The site on this HPt domain-containing protein from Prolixibacteraceae poses a mixed chemical problem. Its helices expose a patch of aliphatic and aromatic side chains bordered by polar and charged ones, so a binder has to cover the greasy surface while accommodating groups that would otherwise bond to water. Nothing here is measured in a lab: the structures are computed, and each effect is judged from how a model rates the predicted interface.

Target sequence: MDNTFQHIDPSQIETLAGGDKEFIKEMAEIFLEQIEEFVTNMGSFLQEKNWEKLAREAHTAKSSAMTFGMDDTGNLLKKIQLECEANNLDDVPGMVEDAISQLQAASPEVQELL

Starting nanobody (VHH): DVQLVESGGGLVQAGGSLRLSCAASGFTFDDYYDYWGRQAPGKGREWVSGISELFGATAYASSVKGRFTISRDNAKNTLYLQMNNLKPEDTALYYCARADIGTAERPEYWGQGTQVTVSS

Here is the predicted structure of the unmutated complex.
Amino acid sequence: MDNTFQHIDPSQIETLAGGDKEFIKEMAEIFLEQIEEFVTNMGSFLQEKNWEKLAREAHTAKSSAMTFGMDDTGNLLKKIQLECEANNLDDVPGMVEDAISQLQAASPEVQELL
Amino acid sequence: DVQLVESGGGLVQAGGSLRLSCAASGFTFDDYYDYWGRQAPGKGREWVSGISELFGATAYASSVKGRFTISRDNAKNTLYLQMNNLKPEDTALYYCARADIGTAERPEYWGQGTQVTVSS
Repeated sequence: MDNTFQHIDPSQIETLAGGDKEFIKEMAEIFLEQIEEFVTNMGSFLQEKNWEKLAREAHTAKSSAMTFGMDDTGNLLKKIQLECEANNLDDVPGMVEDAISQLQAASPEVQELL
Repeated sequence: DVQLVESGGGLVQAGGSLRLSCAASGFTFDDYYDYWGRQAPGKGREWVSGISELFGATAYASSVKGRFTISRDNAKNTLYLQMNNLKPEDTALYYCARADIGTAERPEYWGQGTQVTVSS
């Protein structure tokens, strides 16, 4: 099998879309914009120590990432959400840094779906 | 136990309309996608329409585009398919499906379906 994708797995979105390429393109265009927003917002909320907003942003980012088959990133974002909600903050800055890196690395792959 | 229950099917003359409902219950996960499919006698399953509120998008099979409308009522946990200008070739068992996207296995759950019969 050709493994051209290291971060996303578009087979998940193809099942939802019934193979409709225009639907997939529309979702990919929006996901690219969302990635920039997730990266910016999570960074800001972390710096402000706004754990409530960081948890909400991580939850939304998880939903979007999982749609594109980013399972490891989605699990990390879920952990960020849960740790913020539990006020267990020691590892949160490192996890946010990792999640941002993974989201940014996925952008070129999402662009290939356009 | 998780359940998807379709309703609203029936017998209708060509040109008529029906509204299908799919009520979801028992699901504990919050990352999912819903869609409608159909299966005509002696034919394979056909994806009909899907909705993604997260990405603000809806999609339709070319055979129903412009005639069918998918929507959701999140407060009622119910998916809808408004079917207008029905044709005999729309005759099928219509089912809804829910895919759990919060796990790597991404299991799908299906309802039993509701029969739509369009007479000429």

Numbering runs sequentially along each chain and follows no antibody scheme. At the start, the binder's Phe55 in CDR2 sits among the target's Met27, Ile30, Phe31, Gln34, Ser64, Thr67 and Phe68. The binder's Ala57 and Ala59 lie against target Phe23, while its Asp31 and Arg106 form salt bridges with target Lys62 and Asp71, respectively.

The first mutant, D34V in CDR1, scores far below the starting design. The binder's Asp34 has no steady contact with the target, yet with valine the model cannot place the nanobody with confidence. The contacts do not explain this, though the aspartate may support the binder's own structure.

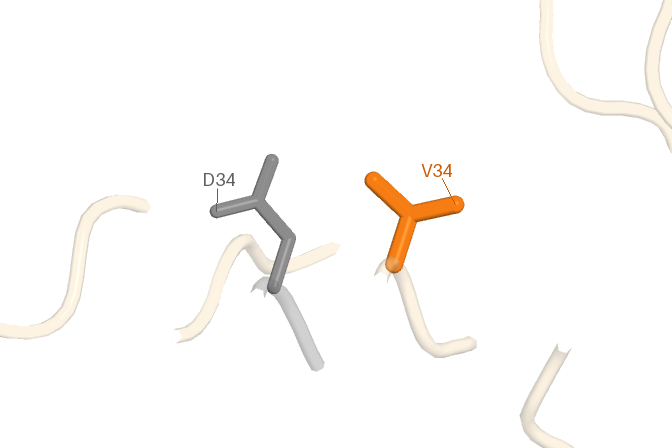
The D34V change, with the old side chain gray and the new one orange; target residues, blue in close-ups, are too distant to appear here. Throughout, dashed lines are the polar contacts of just the one model drawn; a bond that most other predictions lack is treated as absent in the text.

S52V, in CDR2, leaves computed binding about level, and the starting design remains the running best. Serine only grazes the target's Phe23 and Met27, whereas valine rests against both. New contacts form with target Asp20 while those with target Gln34 disappear, so gains and losses may cancel.

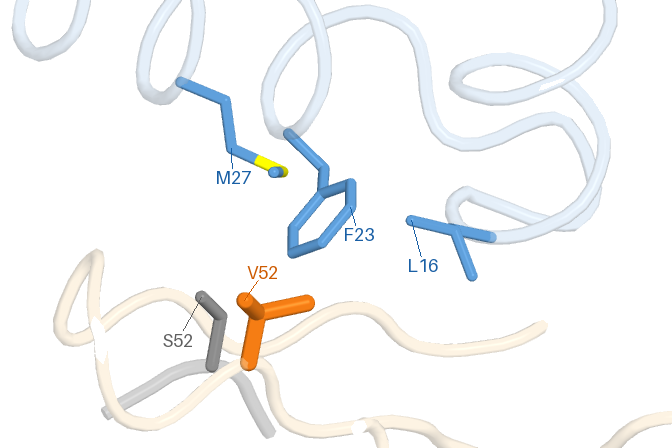
S52V beside the target's Leu16, Phe23 and Met27.

With S52K, computed binding goes down. Lysine lies along target Met27 and hydrogen bonds to target Ser63, which loses its bond to the binder's Asp31. The new bond thus only replaces an old one, probably at the cost of bringing a charge next to a nonpolar patch.

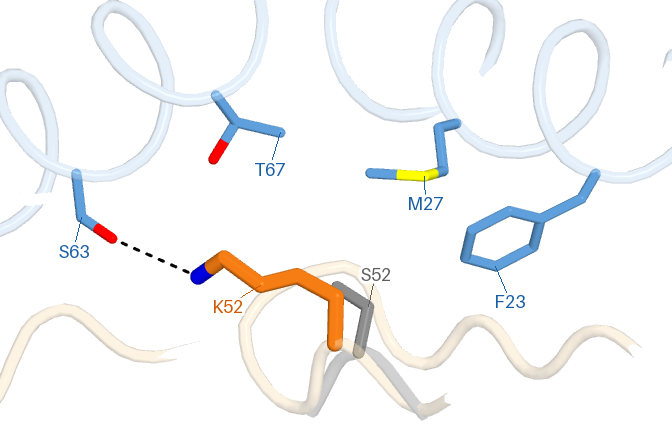
S52K with the target's Phe23, Met27, Ser63 and Thr67.

D31A/S52I/I101L scores above the starting design and becomes the running best. The binder's Ile52 covers target Phe23 and Met27, and Leu101 in CDR3 reaches target Leu16 while keeping the old contact with Thr67. Ala31 gives up the salt bridge to target Lys62 and the hydrogen bond to Ser63, but the binder's Asp30 takes over both. Fuller nonpolar coverage is a plausible reason for the gain, although no single change can be credited.

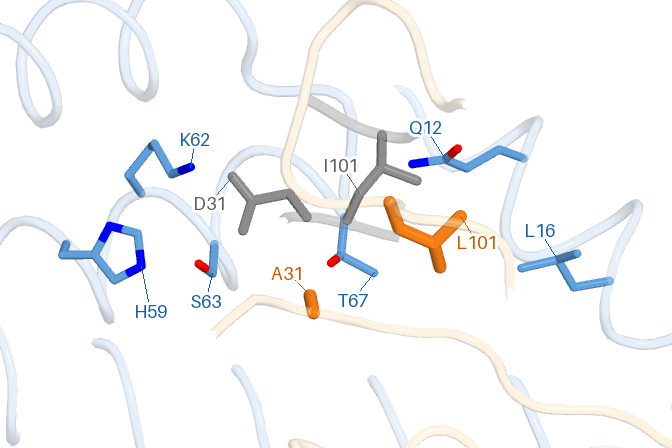
I101L and D31A with the target's Gln12, Leu16, His59, Lys62, Ser63 and Thr67.

Adding A59G in CDR2 makes the design more likely to bind, by the model, and the change is carried forward. Alanine presses on target Phe23, while glycine only brushes that ring and nearby Asp20. The binder's framework Trp47 now settles against both, which suggests that removing the methyl group lets a larger surface fit. Meanwhile, binder Asp30 trades its bonds with target Lys62 and Ser63 for one with His59.

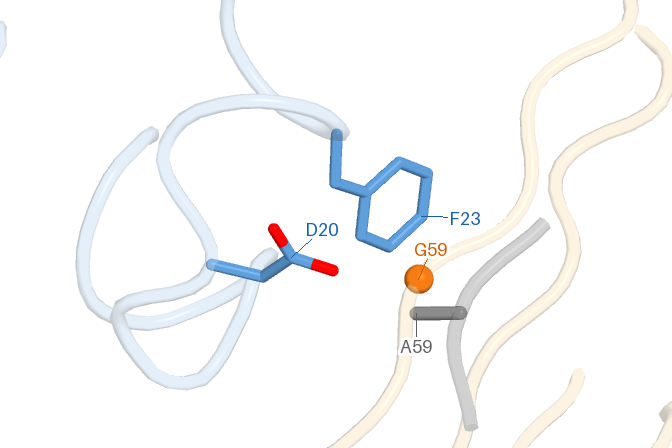
A59G next to the target's Asp20 and Phe23.

I52D/G59A/L101I scores far below the running best. Asp52 keeps the contact with target Phe23 but loses Met27, and it puts a carboxylate on a nonpolar surface, where shedding water is costly. The restored Ala59 touches target Ala17, Asp20 and Phe23 as binder Trp47 leaves the latter two, and Ile101 adds a contact with target Gln12. Both the charge and the returning methyl group could contribute.

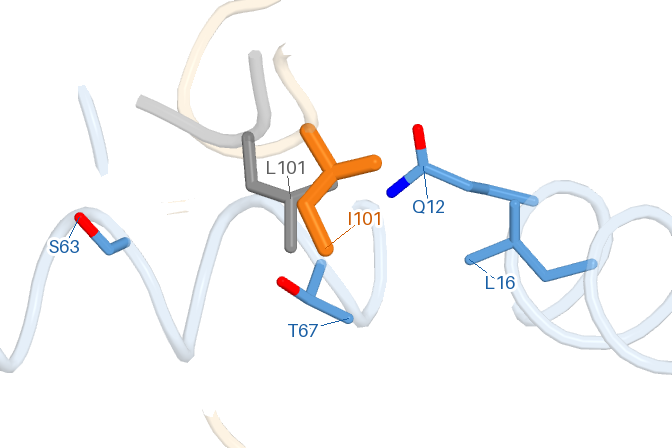
L101I with the target's Gln12, Leu16, Ser63 and Thr67.

For G56S/G59L/G102E, computed binding drops sharply. Ser56 loses glycine's faint contact with target Glu26, and Leu59 fills the space by target Asp20 and Phe23. Glu102 replaces a backbone hydrogen bond to target Lys62 with a salt bridge and also bonds to Ser63. However, the binder's Tyr33 loses its hydrogen bond to the backbone of target Leu16, so bulk at position 59 may be unseating its neighbours.

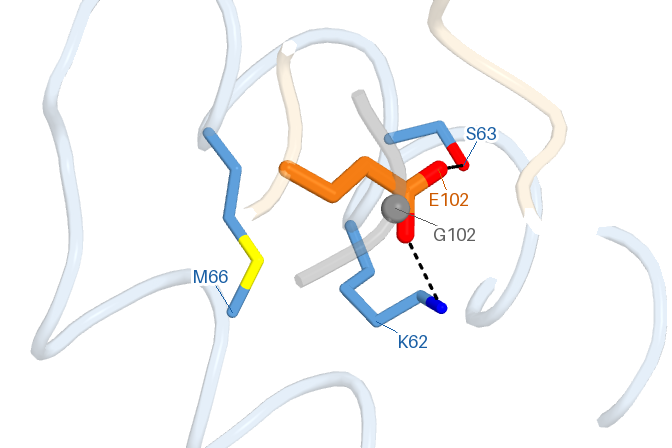
G102E near the target's Lys62, Ser63 and Met66.

The mutant G50A/F55Y/G59Q is less likely to bind than the running best, by the model. Ala50 has no steady contact, where glycine skims target Phe23. Tyr55 keeps the partners of phenylalanine and adds a hydrogen bond to the backbone of target Ser64. Gln59 bonds to the backbone of target Leu16, while binder Tyr33 loses its bond there. The new polar contacts bring no net benefit, but the cost cannot be assigned to one change.

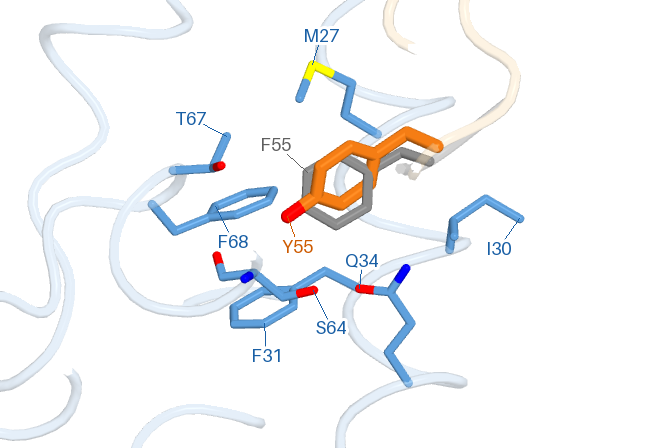
F55Y among the target's Met27, Ile30, Phe31, Gln34, Ser64, Thr67 and Phe68.

Y33V/G50L/G56V sends computed binding far down. Val33 still touches target Leu16, but it has no hydroxyl for the backbone bond and no longer reaches Phe23. Leu50 leans on target Ala17 and Phe23, apparently displacing binder Trp47 from the ring, and Val56 loses the light touch on target Glu26. Either the missing tyrosine or crowding by the larger side chains could account for the drop.

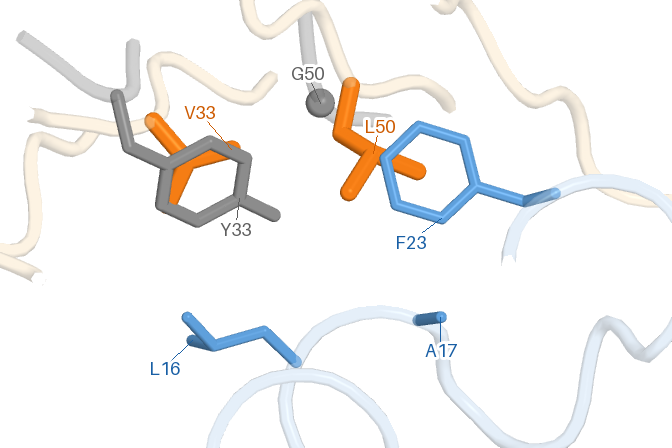
Y33V and G50L with the target's Leu16, Ala17 and Phe23.

G50A on its own scores above the running best and is kept. The added methyl group turns a glancing contact with target Phe23 into steady packing. This seems to outweigh the contacts lost by binder Tyr33, Trp47 and Ile52 with target Phe23, Asp20 and Met27, respectively. The result also points to F55Y, G59Q or the combination as the trouble in the earlier mutant that carries this alanine.

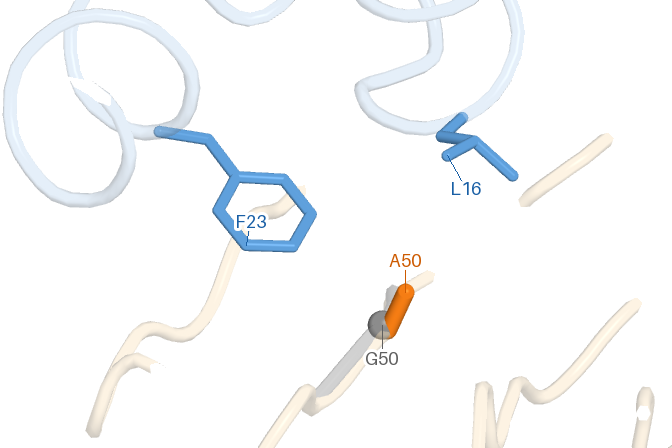
G50A beside the target's Leu16 and Phe23.

T58K, in CDR2, scores about the same as the new running best and is not adopted. Threonine and lysine both hydrogen bond to target Glu26 through their backbone, which probably explains why the swap matters little. The added positive charge forms no salt bridge with that glutamate.

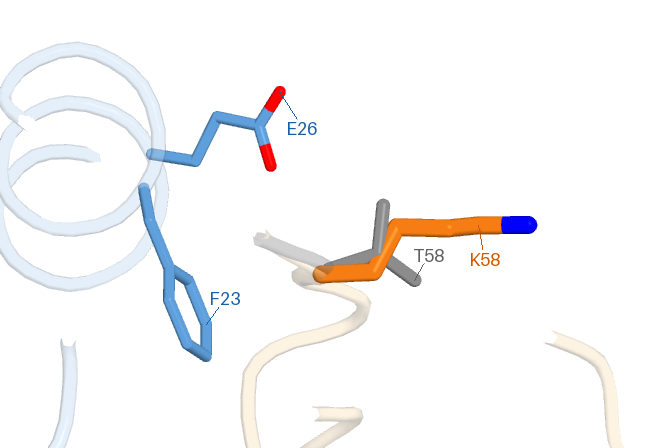
T58K with the target's Phe23 and Glu26.

With G59A alone, the design is far less likely to bind, by the model. Alanine sits more firmly than glycine on target Asp20 and Phe23, but the binder's Trp47 and Ala50 both lose their hold on that ring. This isolates the cost of one methyl group, which appears to act as a wedge between surfaces that would otherwise meet.

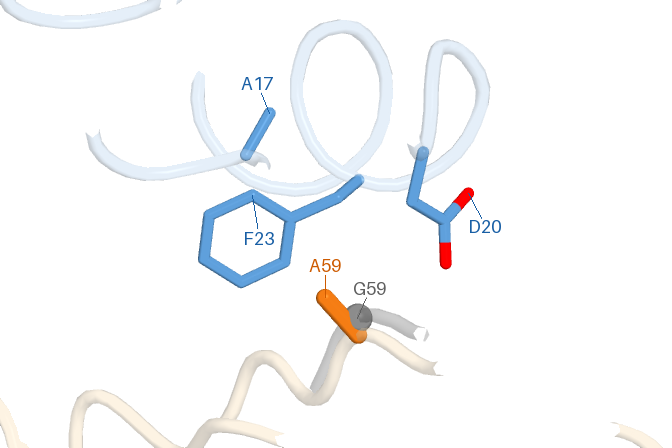
G59A against the target's Ala17, Asp20 and Phe23.

Computed binding falls steeply with Y33N/G56N/R106S. Asn33 stays on target Leu16 without the backbone hydrogen bond, and Asn56 brushes target Ile30 instead of Glu26. Ser106 loses arginine's bonds to target Gln12 and the backbone of Met66, and binder Thr58 lets go of target Glu26. Several polar anchors vanish together, so their shares of the loss are unknown.

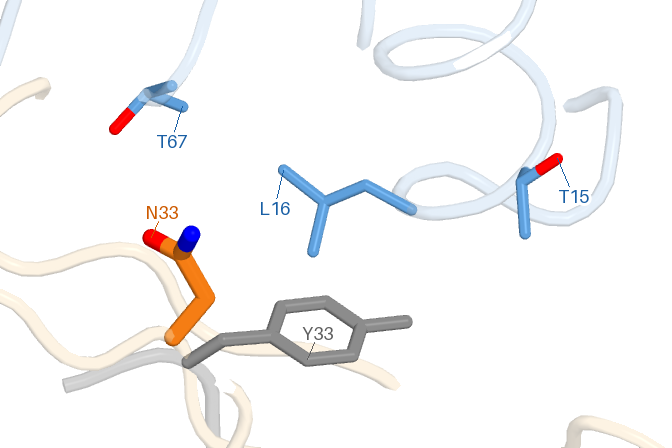
Y33N near the target's Thr15, Leu16 and Thr67.

Y33W scores far below the running best. Tryptophan keeps the packing against target Leu16 but does not reproduce tyrosine's hydrogen bond to its backbone. An aromatic ring alone seems insufficient here: the position probably needs the hydroxyl, the narrower shape of tyrosine, or both.

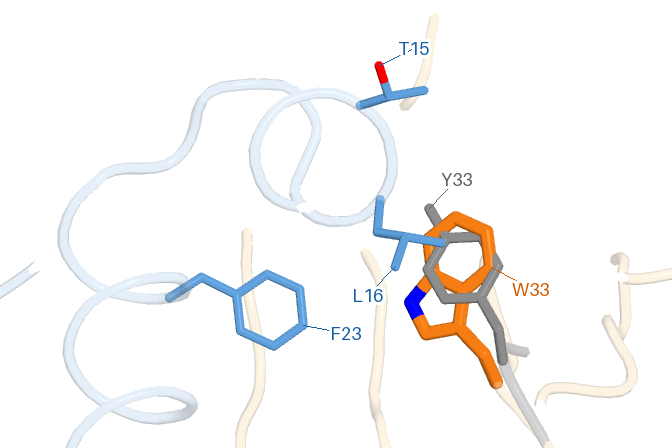
Y33W with the target's Thr15, Leu16 and Phe23.

F55M lowers computed binding. Methionine retains the contacts with target Met27, Phe31, Ser64, Thr67 and Phe68 but loses Ile30 and Gln34. Although it is hydrophobic too, its slim, flexible chain presumably fills this pocket less completely than a flat, rigid ring.

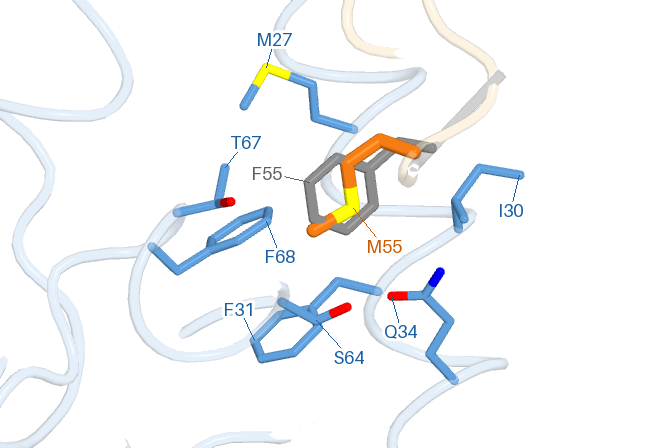
F55M among the target's Met27, Ile30, Phe31, Gln34, Ser64, Thr67 and Phe68.

By the model, D30Y/F55W/T58S is much less likely to bind. Tyr30 touches target His59 without aspartate's hydrogen bond, Trp55 loses target Phe31, and Ser58 no longer makes the backbone bond to target Glu26. Binder Ala50 also parts from target Phe23, and binder Leu54 from target Gln34 and Ser63. One reading is that the bulky indole shifts CDR2, though the other changes may share the blame.

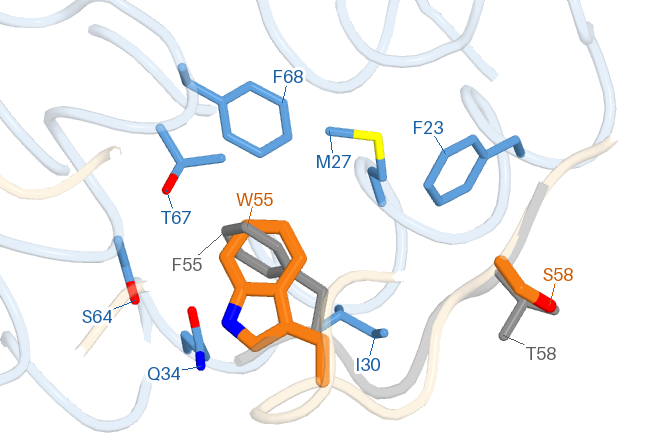
F55W and T58S with the target's Phe23, Met27, Ile30, Gln34, Ser64, Thr67 and Phe68.

The CDR2 mutant L54H scores below the running best. Histidine keeps the backbone bond to target Gln34 and gains a hydrogen bond to Thr67, but it gives up leucine's packing on target Ser63 and Ser64. Close nonpolar contact with these small residues appears to be worth more than the extra bond.

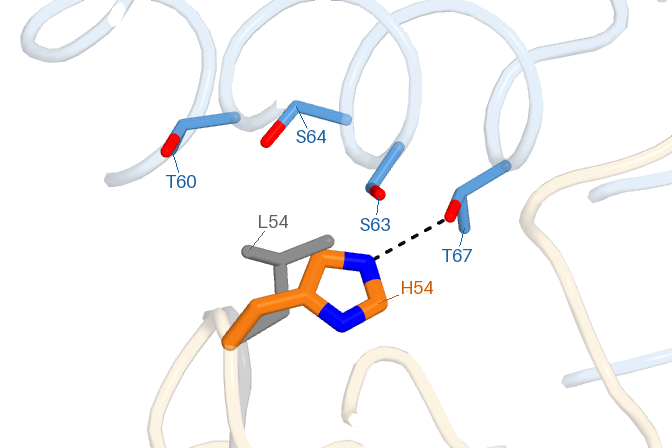
L54H beside the target's Thr60, Ser63, Ser64 and Thr67.

The best design overall is D31A/G50A/S52I/A59G/I101L. It scores far above the start, and its interface is predicted with confidence.

Final sequence: DVQLVESGGGLVQAGGSLRLSCAASGFTFDAYYDYWGRQAPGKGREWVSAIIELFGATGYASSVKGRFTISRDNAKNTLYLQMNNLKPEDTALYYCARADLGTAERPEYWGQGTQVTVSS

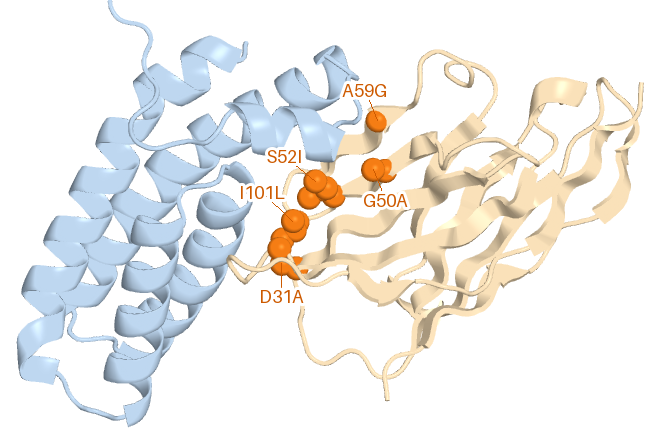
The whole final complex, with the target pale blue, the binder pale orange and the side chains that differ from the start as orange spheres.

The predictions favor a binder that fits closely around target Phe23, using Trp47, Ala50, Ile52 and Ala57, with glycine at position 59 to leave them room. Single changes support Ala50 and Gly59, whereas Ile52, Ala31 and Leu101 improve the design only as a tested group. The pocket by target Met27, Phe31 and Phe68 is best served by phenylalanine at binder position 55, with Leu54 alongside, and binder Tyr33 supplies both packing and a hydrogen bond at target Leu16. Around the edge, the binder's Asp30, Lys65 and Arg106 and the backbones of its Thr58 and Tyr60 make polar contacts whose individual worth is untested.

The predictions disfavor added bulk at binder position 59, charge at 52, histidine at 54, and the replacements tried for Tyr33 and Phe55. They also favor keeping the binder's Asp34, despite its lack of steady target contact. On this surface, a new hydrogen bond or salt bridge has to be weighed against the packing and bonds it displaces.